# Design review: a minibinder against a DUF192 domain protein

The target is a DUF192 domain-containing protein from Bdellovibrionota, and the sequence used here may be just one domain of it. Its site combines a largely hydrophobic helical stretch with loops rich in aromatic residues, and each part includes an arginine.

Target sequence: MAFFQSPWTPFDTDSGGRKVLKLKSLKNQAVIADKCIVAERFLDRLRGLIGRTLLASGEGMLFPRCNDVHMWFMRIPIDIVFLTELPGIEGSRKFKVCSVREQAMPWRLLPLRDGRAEHTLELPAGTVRAQSIHPGDELCIA

Starting minibinder, 83 residues: MSIKEEALEVVDELARKLENEEISREAAIEAVEKLLEKAKERRESPKAIKMFKHFISWLKEAPKEDLAELADIMKEIIEEVLQ

Folding the sequences together gives this model.
Amino acid sequence: MAFFQSPWTPFDTDSGGRKVLKLKSLKNQAVIADKCIVAERFLDRLRGLIGRTLLASGEGMLFPRCNDVHMWFMRIPIDIVFLTELPGIEGSRKFKVCSVREQAMPWRLLPLRDGRAEHTLELPAGTVRAQSIHPGDELCIA
Amino acid sequence: MSIKEEALEVVDELARKLENEEISREAAIEAVEKLLEKAKERRESPKAIKMFKHFISWLKEAPKEDLAELADIMKEIIEEVLQ
Repeated sequence: MAFFQSPWTPFDTDSGGRKVLKLKSLKNQAVIADKCIVAERFLDRLRGLIGRTLLASGEGMLFPRCNDVHMWFMRIPIDIVFLTELPGIEGSRKFKVCSVREQAMPWRLLPLRDGRAEHTLELPAGTVRAQSIHPGDELCIA
Repeated sequence: MSIKEEALEVVDELARKLENEEISREAAIEAVEKLLEKAKERRESPKAIKMFKHFISWLKEAPKEDLAELADIMKEIIEEVLQ
């Protein structure tokens, strides 16, 4: 039996660049985000928390090893998807949706969290409904 | 001077000094701690107090090479949070 690798293996990054991924839903092959930024470094995570005035259709941000979201410094509402990582196949990484939070509003004082989750995906508000993303769904890097 | 103007001046100077390696992490933290204490003395909003506490936490947490850019991010947050 092949055992699951460590919970998170960092992605390779080009010099000075952030890793950008394409994510799709396995149940319908729909592309959830075609420009999903992976926030692995301290500043990348912090920038995912502040100052954004726009998160366009097709964009997203994946926060590895993160199971709570502070909306304190956000300027726009977003959808939040809490994930666990599943064993992948041939270099493809897979995730299972633990829970979702639709239309998380800016300047919320308390964090949004799911203690079961290993990772957090932030998407444009409305994406969860539009793509019918539900707990139990499987997503993969395309 | 308002707390916003004072905080912007302090953090702008920190950003410059951190970029040029003219100030230590510890001295940068102390500068923001002074802003926090001033905000408490003036009974500034809970948002302002929490903001300065976050800044101190981030300055303690960030890798050394990120400190100057963190200060720039703190300036952005001051513009959003304080009037």

The target's helical stretch presents F42, L43, L46, R47 and I50, and its loops present H70, W72, F73, R75, W107 and L109. The binder meets them with helix 3, helix 4 and the connecting loop. All structures and binding effects here are computed predictions, not measurements. Each mutant is made from and compared with the current lead, initially the starting design.

1. P63Y replaces a proline in the binder's connecting loop that rests against target F42. Predicted binding is weaker. The tyrosine finds no lasting partner, and binder A62 and L70 also lose target F42, although helix 4 gains contacts with target R41 and L43. The rigid proline probably shapes the loop to fit the phenyl ring.

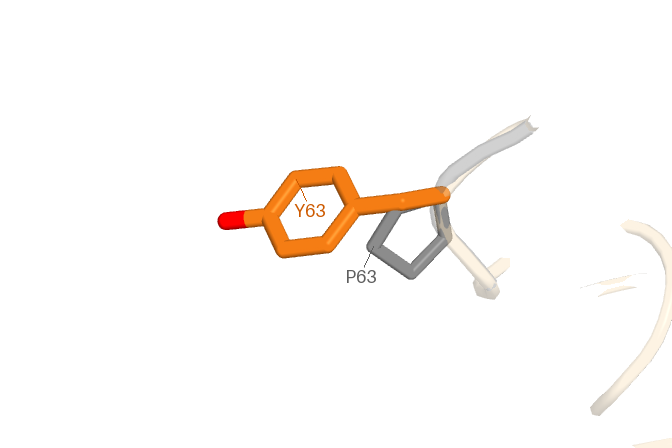
P63Y with the old binder laid onto the new pose, the old side chain gray and the new one orange; target residues, otherwise blue, are too distant to be drawn. Throughout, dashed lines are the polar contacts of just the one model drawn; the description keeps to bonds found in a majority of the models.

2. L70W puts tryptophan in place of a helix 4 leucine that touches target F42. The mutant scores far below the current lead. The complex cannot be modeled with confidence, so its contacts are unknown, but the indole may be too large for the space leucine fills.

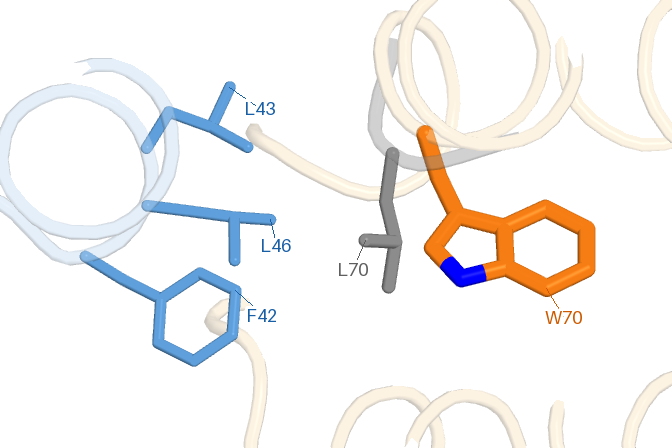
L70W laid onto the earlier design's pose, with target F42, L43 and L46.

3. D66N turns a helix 4 aspartate lying against target L43 into its neutral amide. This is predicted to weaken binding. Asparagine keeps the same contact, so packing does not explain the result. The negative charge may help stabilize the start of the helix or complement the target's arginines.

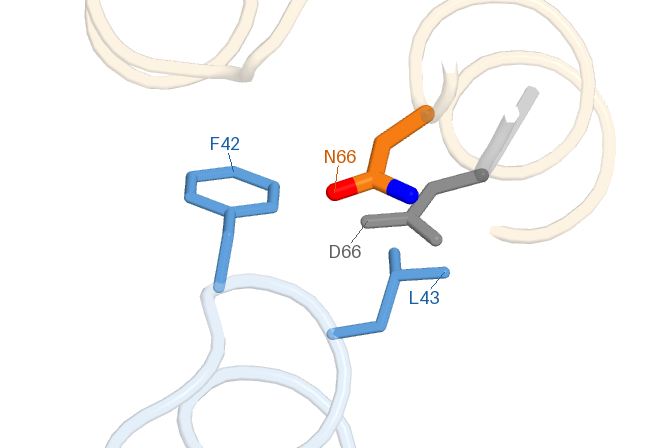
D66N beside target F42 and L43.

4. D66F exchanges the same aspartate, next to target L43, for an aromatic ring. Predicted binding is much weaker, and no reliable binding arrangement emerges. Although leucine is a hydrophobic neighbor, phenylalanine may add a problem of bulk to the loss of charge.

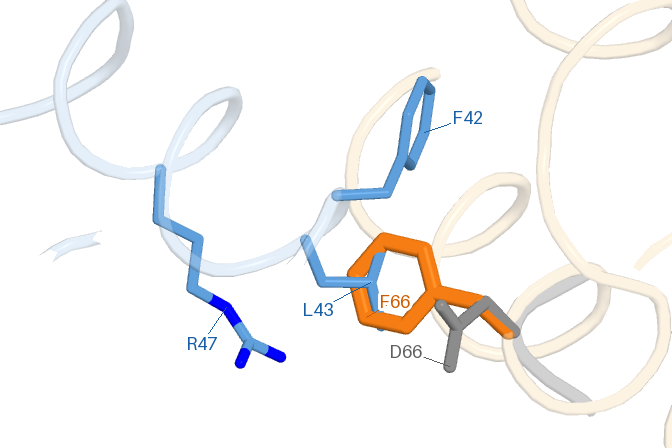
D66F laid onto the earlier design's pose, with target F42, L43 and R47.

5. K50I replaces a helix 3 lysine that lies on target W72 and hydrogen-bonds to the backbone of target L109. The mutant is predicted to bind more tightly and becomes the current lead. Isoleucine gives up the hydrogen bond but stays on the tryptophan. A compact, nonpolar side chain probably suits the indole surface better than a flexible, charged one.

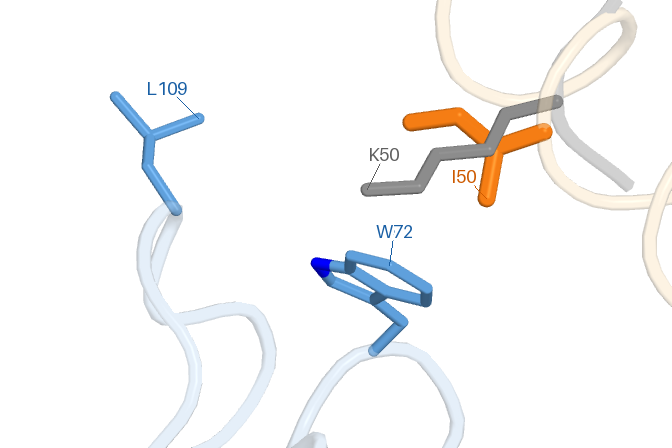
K50I with target W72 and L109.

6. H54E puts an acid on helix 3, where histidine contacts target W72 and F73. Predicted binding is stronger, and the current lead is now K50I+H54E. Glutamate touches the same aromatic residues, so the contacts in this model do not account for the gain. Its methylene groups may lie against the rings while the carboxylate remains available to polar partners.

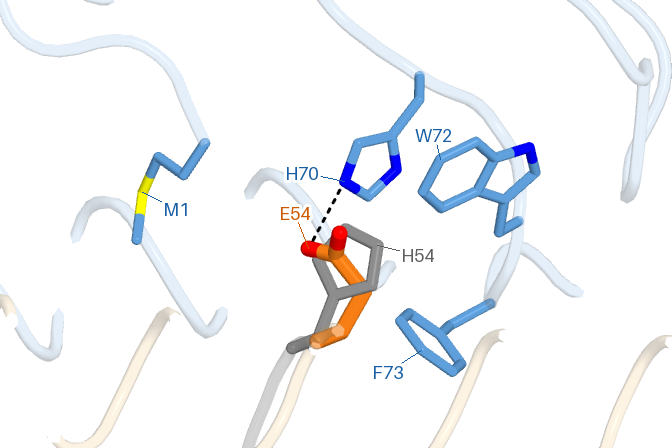
H54E among target M1, H70, W72 and F73.

7. E61Q neutralizes a glutamate at the end of helix 3 that only grazes target M1 and F42. The mutant scores about level with the current lead and is not kept. Glutamine just brushes target F42, suggesting that charge matters little at this edge of the interface.

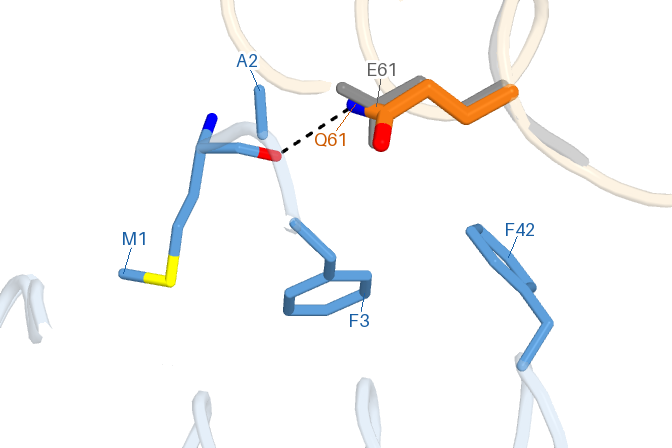
E61Q near target M1, A2, F3 and F42.

8. I77L swaps a helix 4 isoleucine, seated against target I50 and F73, for its isomer. The substitution is predicted to strengthen binding, making K50I+H54E+I77L the current lead. Leucine has the same partners, so no new contact explains the gain. Branching farther from the backbone may fit this hydrophobic patch better, and leucine also generally favors a helix more than isoleucine does.

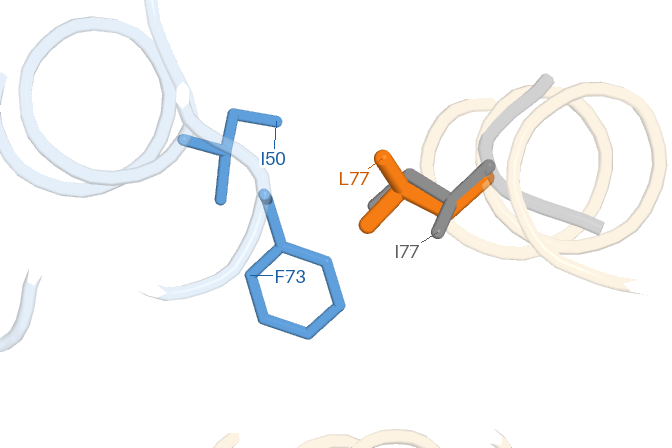
I77L against target I50 and F73.

9. E54F replaces the helix 3 glutamate, which in the current lead touches target W72 and F73 and also hydrogen-bonds to target H70. The mutant is predicted to bind more weakly. Phenylalanine lies against target H70 and F73 but loses both the hydrogen bond and the tryptophan contact. Despite its aromatic surroundings, this position seems to prefer a flexible side chain with a polar tip.

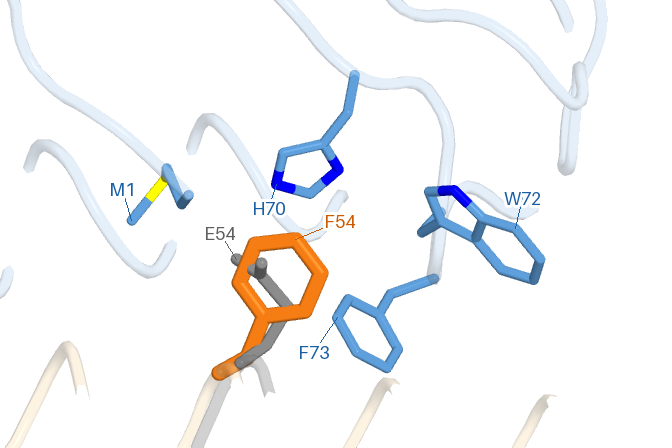
E54F among target M1, H70, W72 and F73.

10. E80Q removes the charge from a helix 4 glutamate that forms a salt bridge with target R75. It scores below the current lead. Glutamine instead hydrogen-bonds to the backbone of target F73, which apparently does not make up for the lost ion pair.

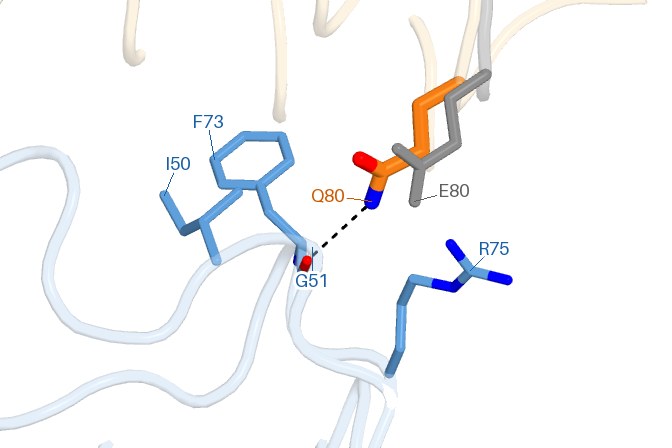
E80Q with target I50, G51, F73 and R75.

11. D66F is now made in the K50I+H54E+I77L background, where the helix 4 aspartate still touches target L43. Predicted binding is far weaker, and again the binder cannot be placed reliably. Together with D66N, this suggests a preference for a small, acidic residue that persists despite the substitutions elsewhere.

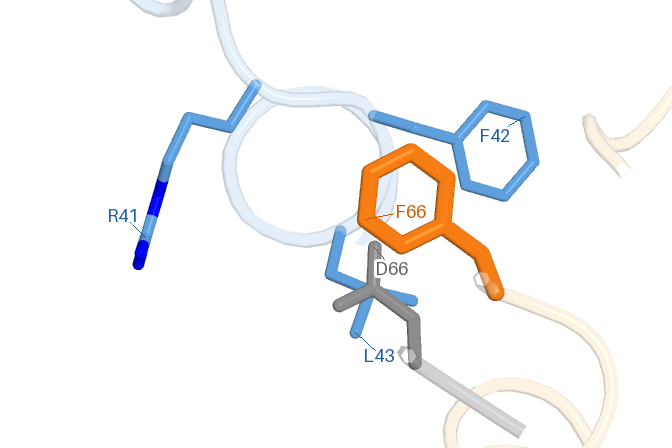
D66F with target R41, F42 and L43.

12. P63K puts a long, positively charged side chain in place of the loop proline on target F42. The mutant scores far below the current lead. Lysine makes no consistent contact with the target, binder L70 loses target F42, and binder E54 loses its hydrogen bond to target H70. Losses on both helices suggest that the loop helps position them.

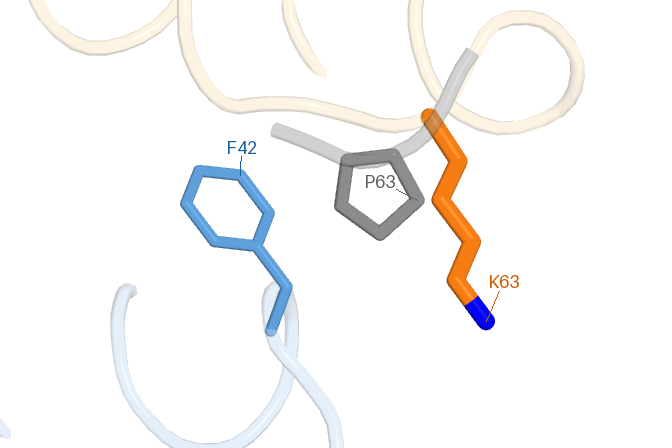
P63K beside target F42.

13. K47R exchanges one basic residue for another on helix 3, where the lysine now rests on target W107, having touched target W72 in the starting design. Predicted binding is essentially unchanged, and lysine stays. Arginine meets the same tryptophan, so either long, cationic side chain appears to serve.

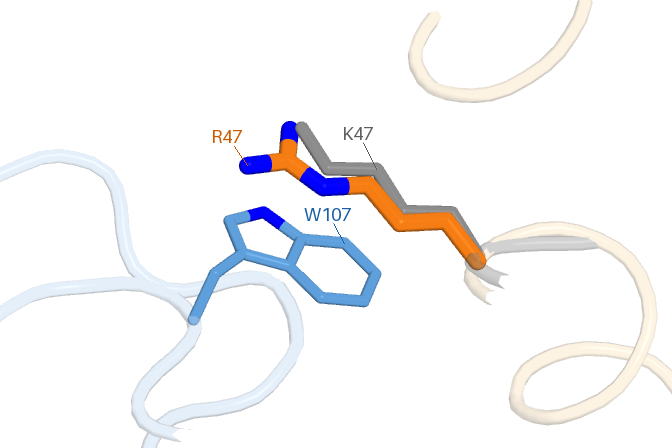
Binder K47R beside target W107.

14. P63L offers target F42 a leucine in place of the loop proline that contacts it. This is predicted to weaken binding greatly. Leucine does not settle against the target, and binder L70 again loses target F42. Aromatic, charged and aliphatic replacements all score lower, which points to proline's backbone geometry more than to hydrophobicity alone.

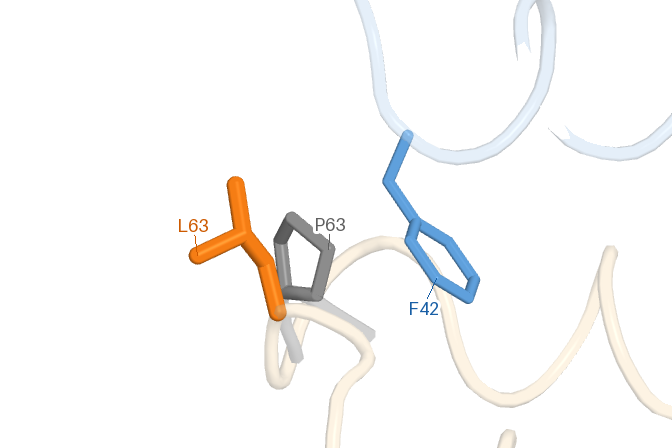
P63L beside target F42.

15. E61D shortens the helix 3 glutamate that skims target F42. The mutant is predicted to bind about as well as the current lead and is not carried forward. Aspartate makes the same marginal contact. As with E61Q, the position seems too peripheral for a conservative substitution to matter.

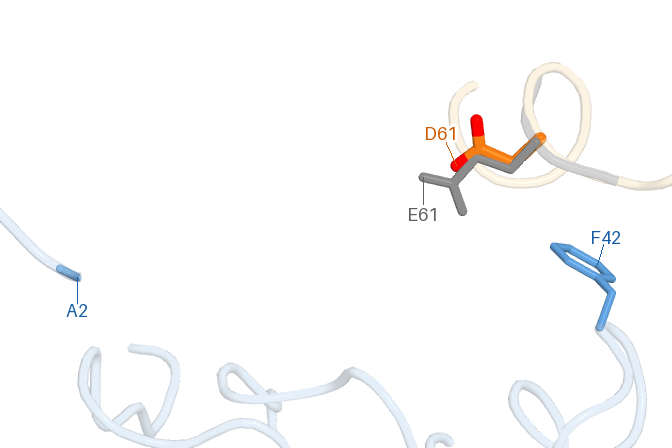
E61D near target A2 and F42.

16. M51K introduces a charge on helix 3, where methionine lies against target F73. Predicted binding is much weaker. Lysine still reaches that ring, but other contacts shift: binder W58 trades target I50 for target F42, binder V81 loses target W107, and binder I50 gains target L109. The cost of placing a charge in a nonpolar environment may drive this rearrangement.

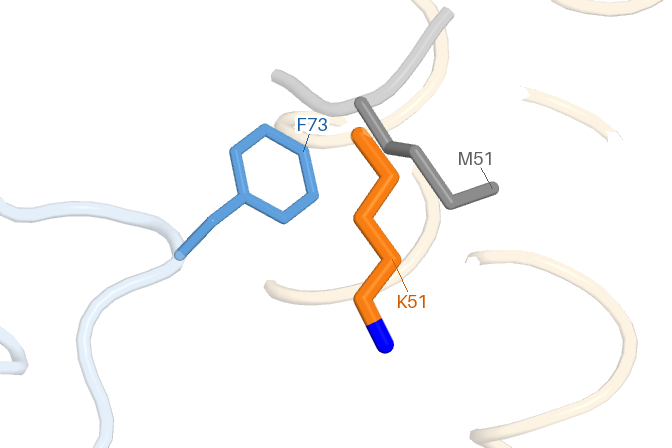
M51K against target F73.

17. I73Y enlarges a helix 4 isoleucine that contacts target L46 and R47. The mutant is predicted to bind far more weakly. Tyrosine keeps both partners, but binder W58 and L77 lose target I50, and binder L70 moves from target F42 to target L43. The larger ring probably pushes the surrounding hydrophobic contacts out of alignment.

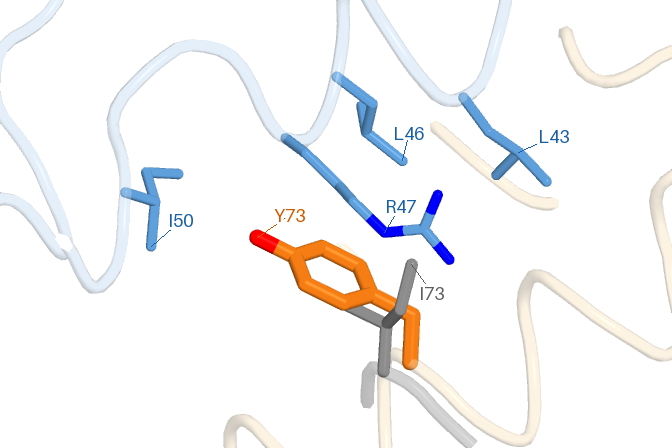
I73Y with target L43, L46, R47 and I50.

18. M51A trims the helix 3 methionine on target F73 to a methyl group. It scores about the same as the current lead, so methionine remains. Alanine still touches the ring, implying that the longer side chain adds little and that the M51K result owes more to lysine's charge than to the loss of methionine.

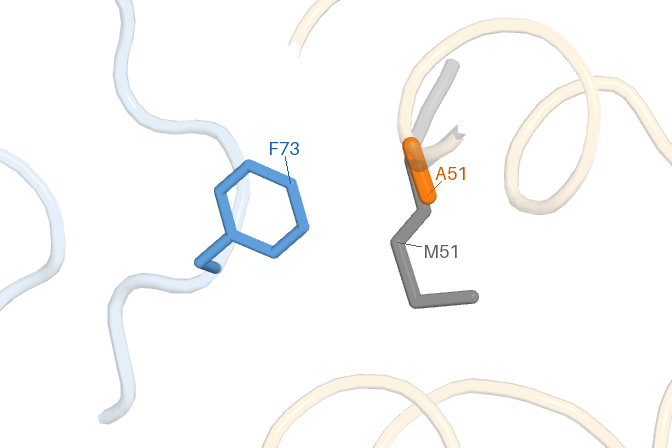
M51A against target F73.

19. M51W places a large aromatic residue where that methionine meets target F73. Predicted binding is weaker. Tryptophan keeps the contact and binder W58 gains target F42, so no lost contact explains the decline. Crowding is plausible, given that alanine is tolerated here.

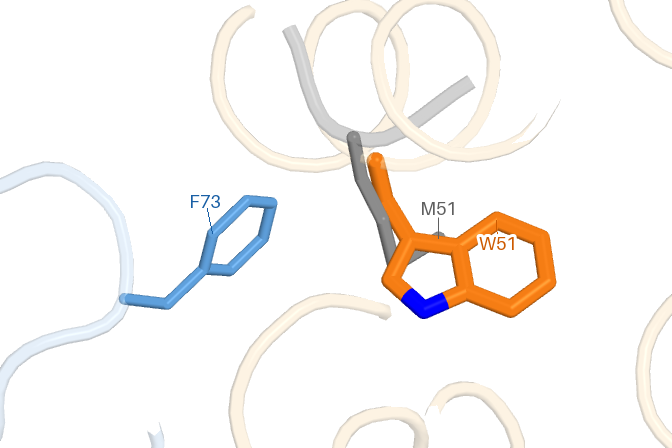
M51W against target F73.

The best design overall is K50I+H54E+I77L. It scores far above the starting design, and its interface is modeled with confidence.

Final sequence: MSIKEEALEVVDELARKLENEEISREAAIEAVEKLLEKAKERRESPKAIIMFKEFISWLKEAPKEDLAELADIMKELIEEVLQ

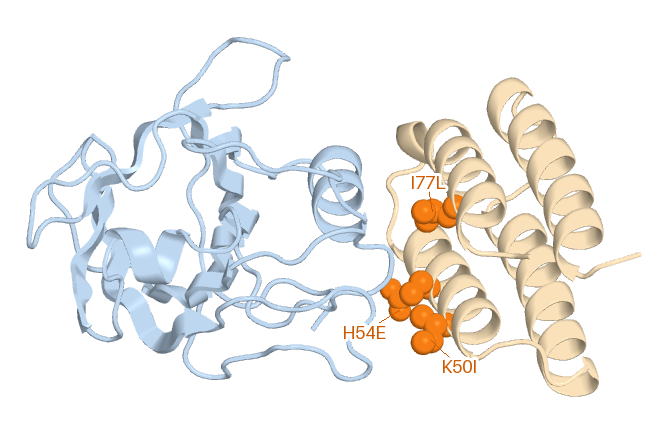
The whole final complex, with the target pale blue, the binder pale orange and the side chains that differ from the start as orange spheres.

Against the target's aromatic loops, the predictions favor nonpolar isoleucine at binder position 50 for target W72, and glutamate at binder position 54, which touches target W72 and F73 and hydrogen-bonds to target H70. Binder position 51 suits a nonpolar residue of small or moderate size. Binder position 47 accepts lysine or arginine beside target W107, and binder position 61 tolerates conservative substitutions.

Against the target's helical stretch, the predictions favor proline at binder position 63 and aliphatic side chains at binder L70, I73 and L77. Acids are preferred at binder D66 and at binder E80, the partner of target R75. Binder W58 spans target L46, I50 and F73, and binder E69 pairs with target R47, though no mutant tests either. The substitutions to avoid are those that replace the loop proline, neutralize binder D66 or E80, or put lysine at binder position 51. Added aromatic bulk is also disfavored: although the site is rich in rings, every aromatic residue introduced is predicted to weaken binding.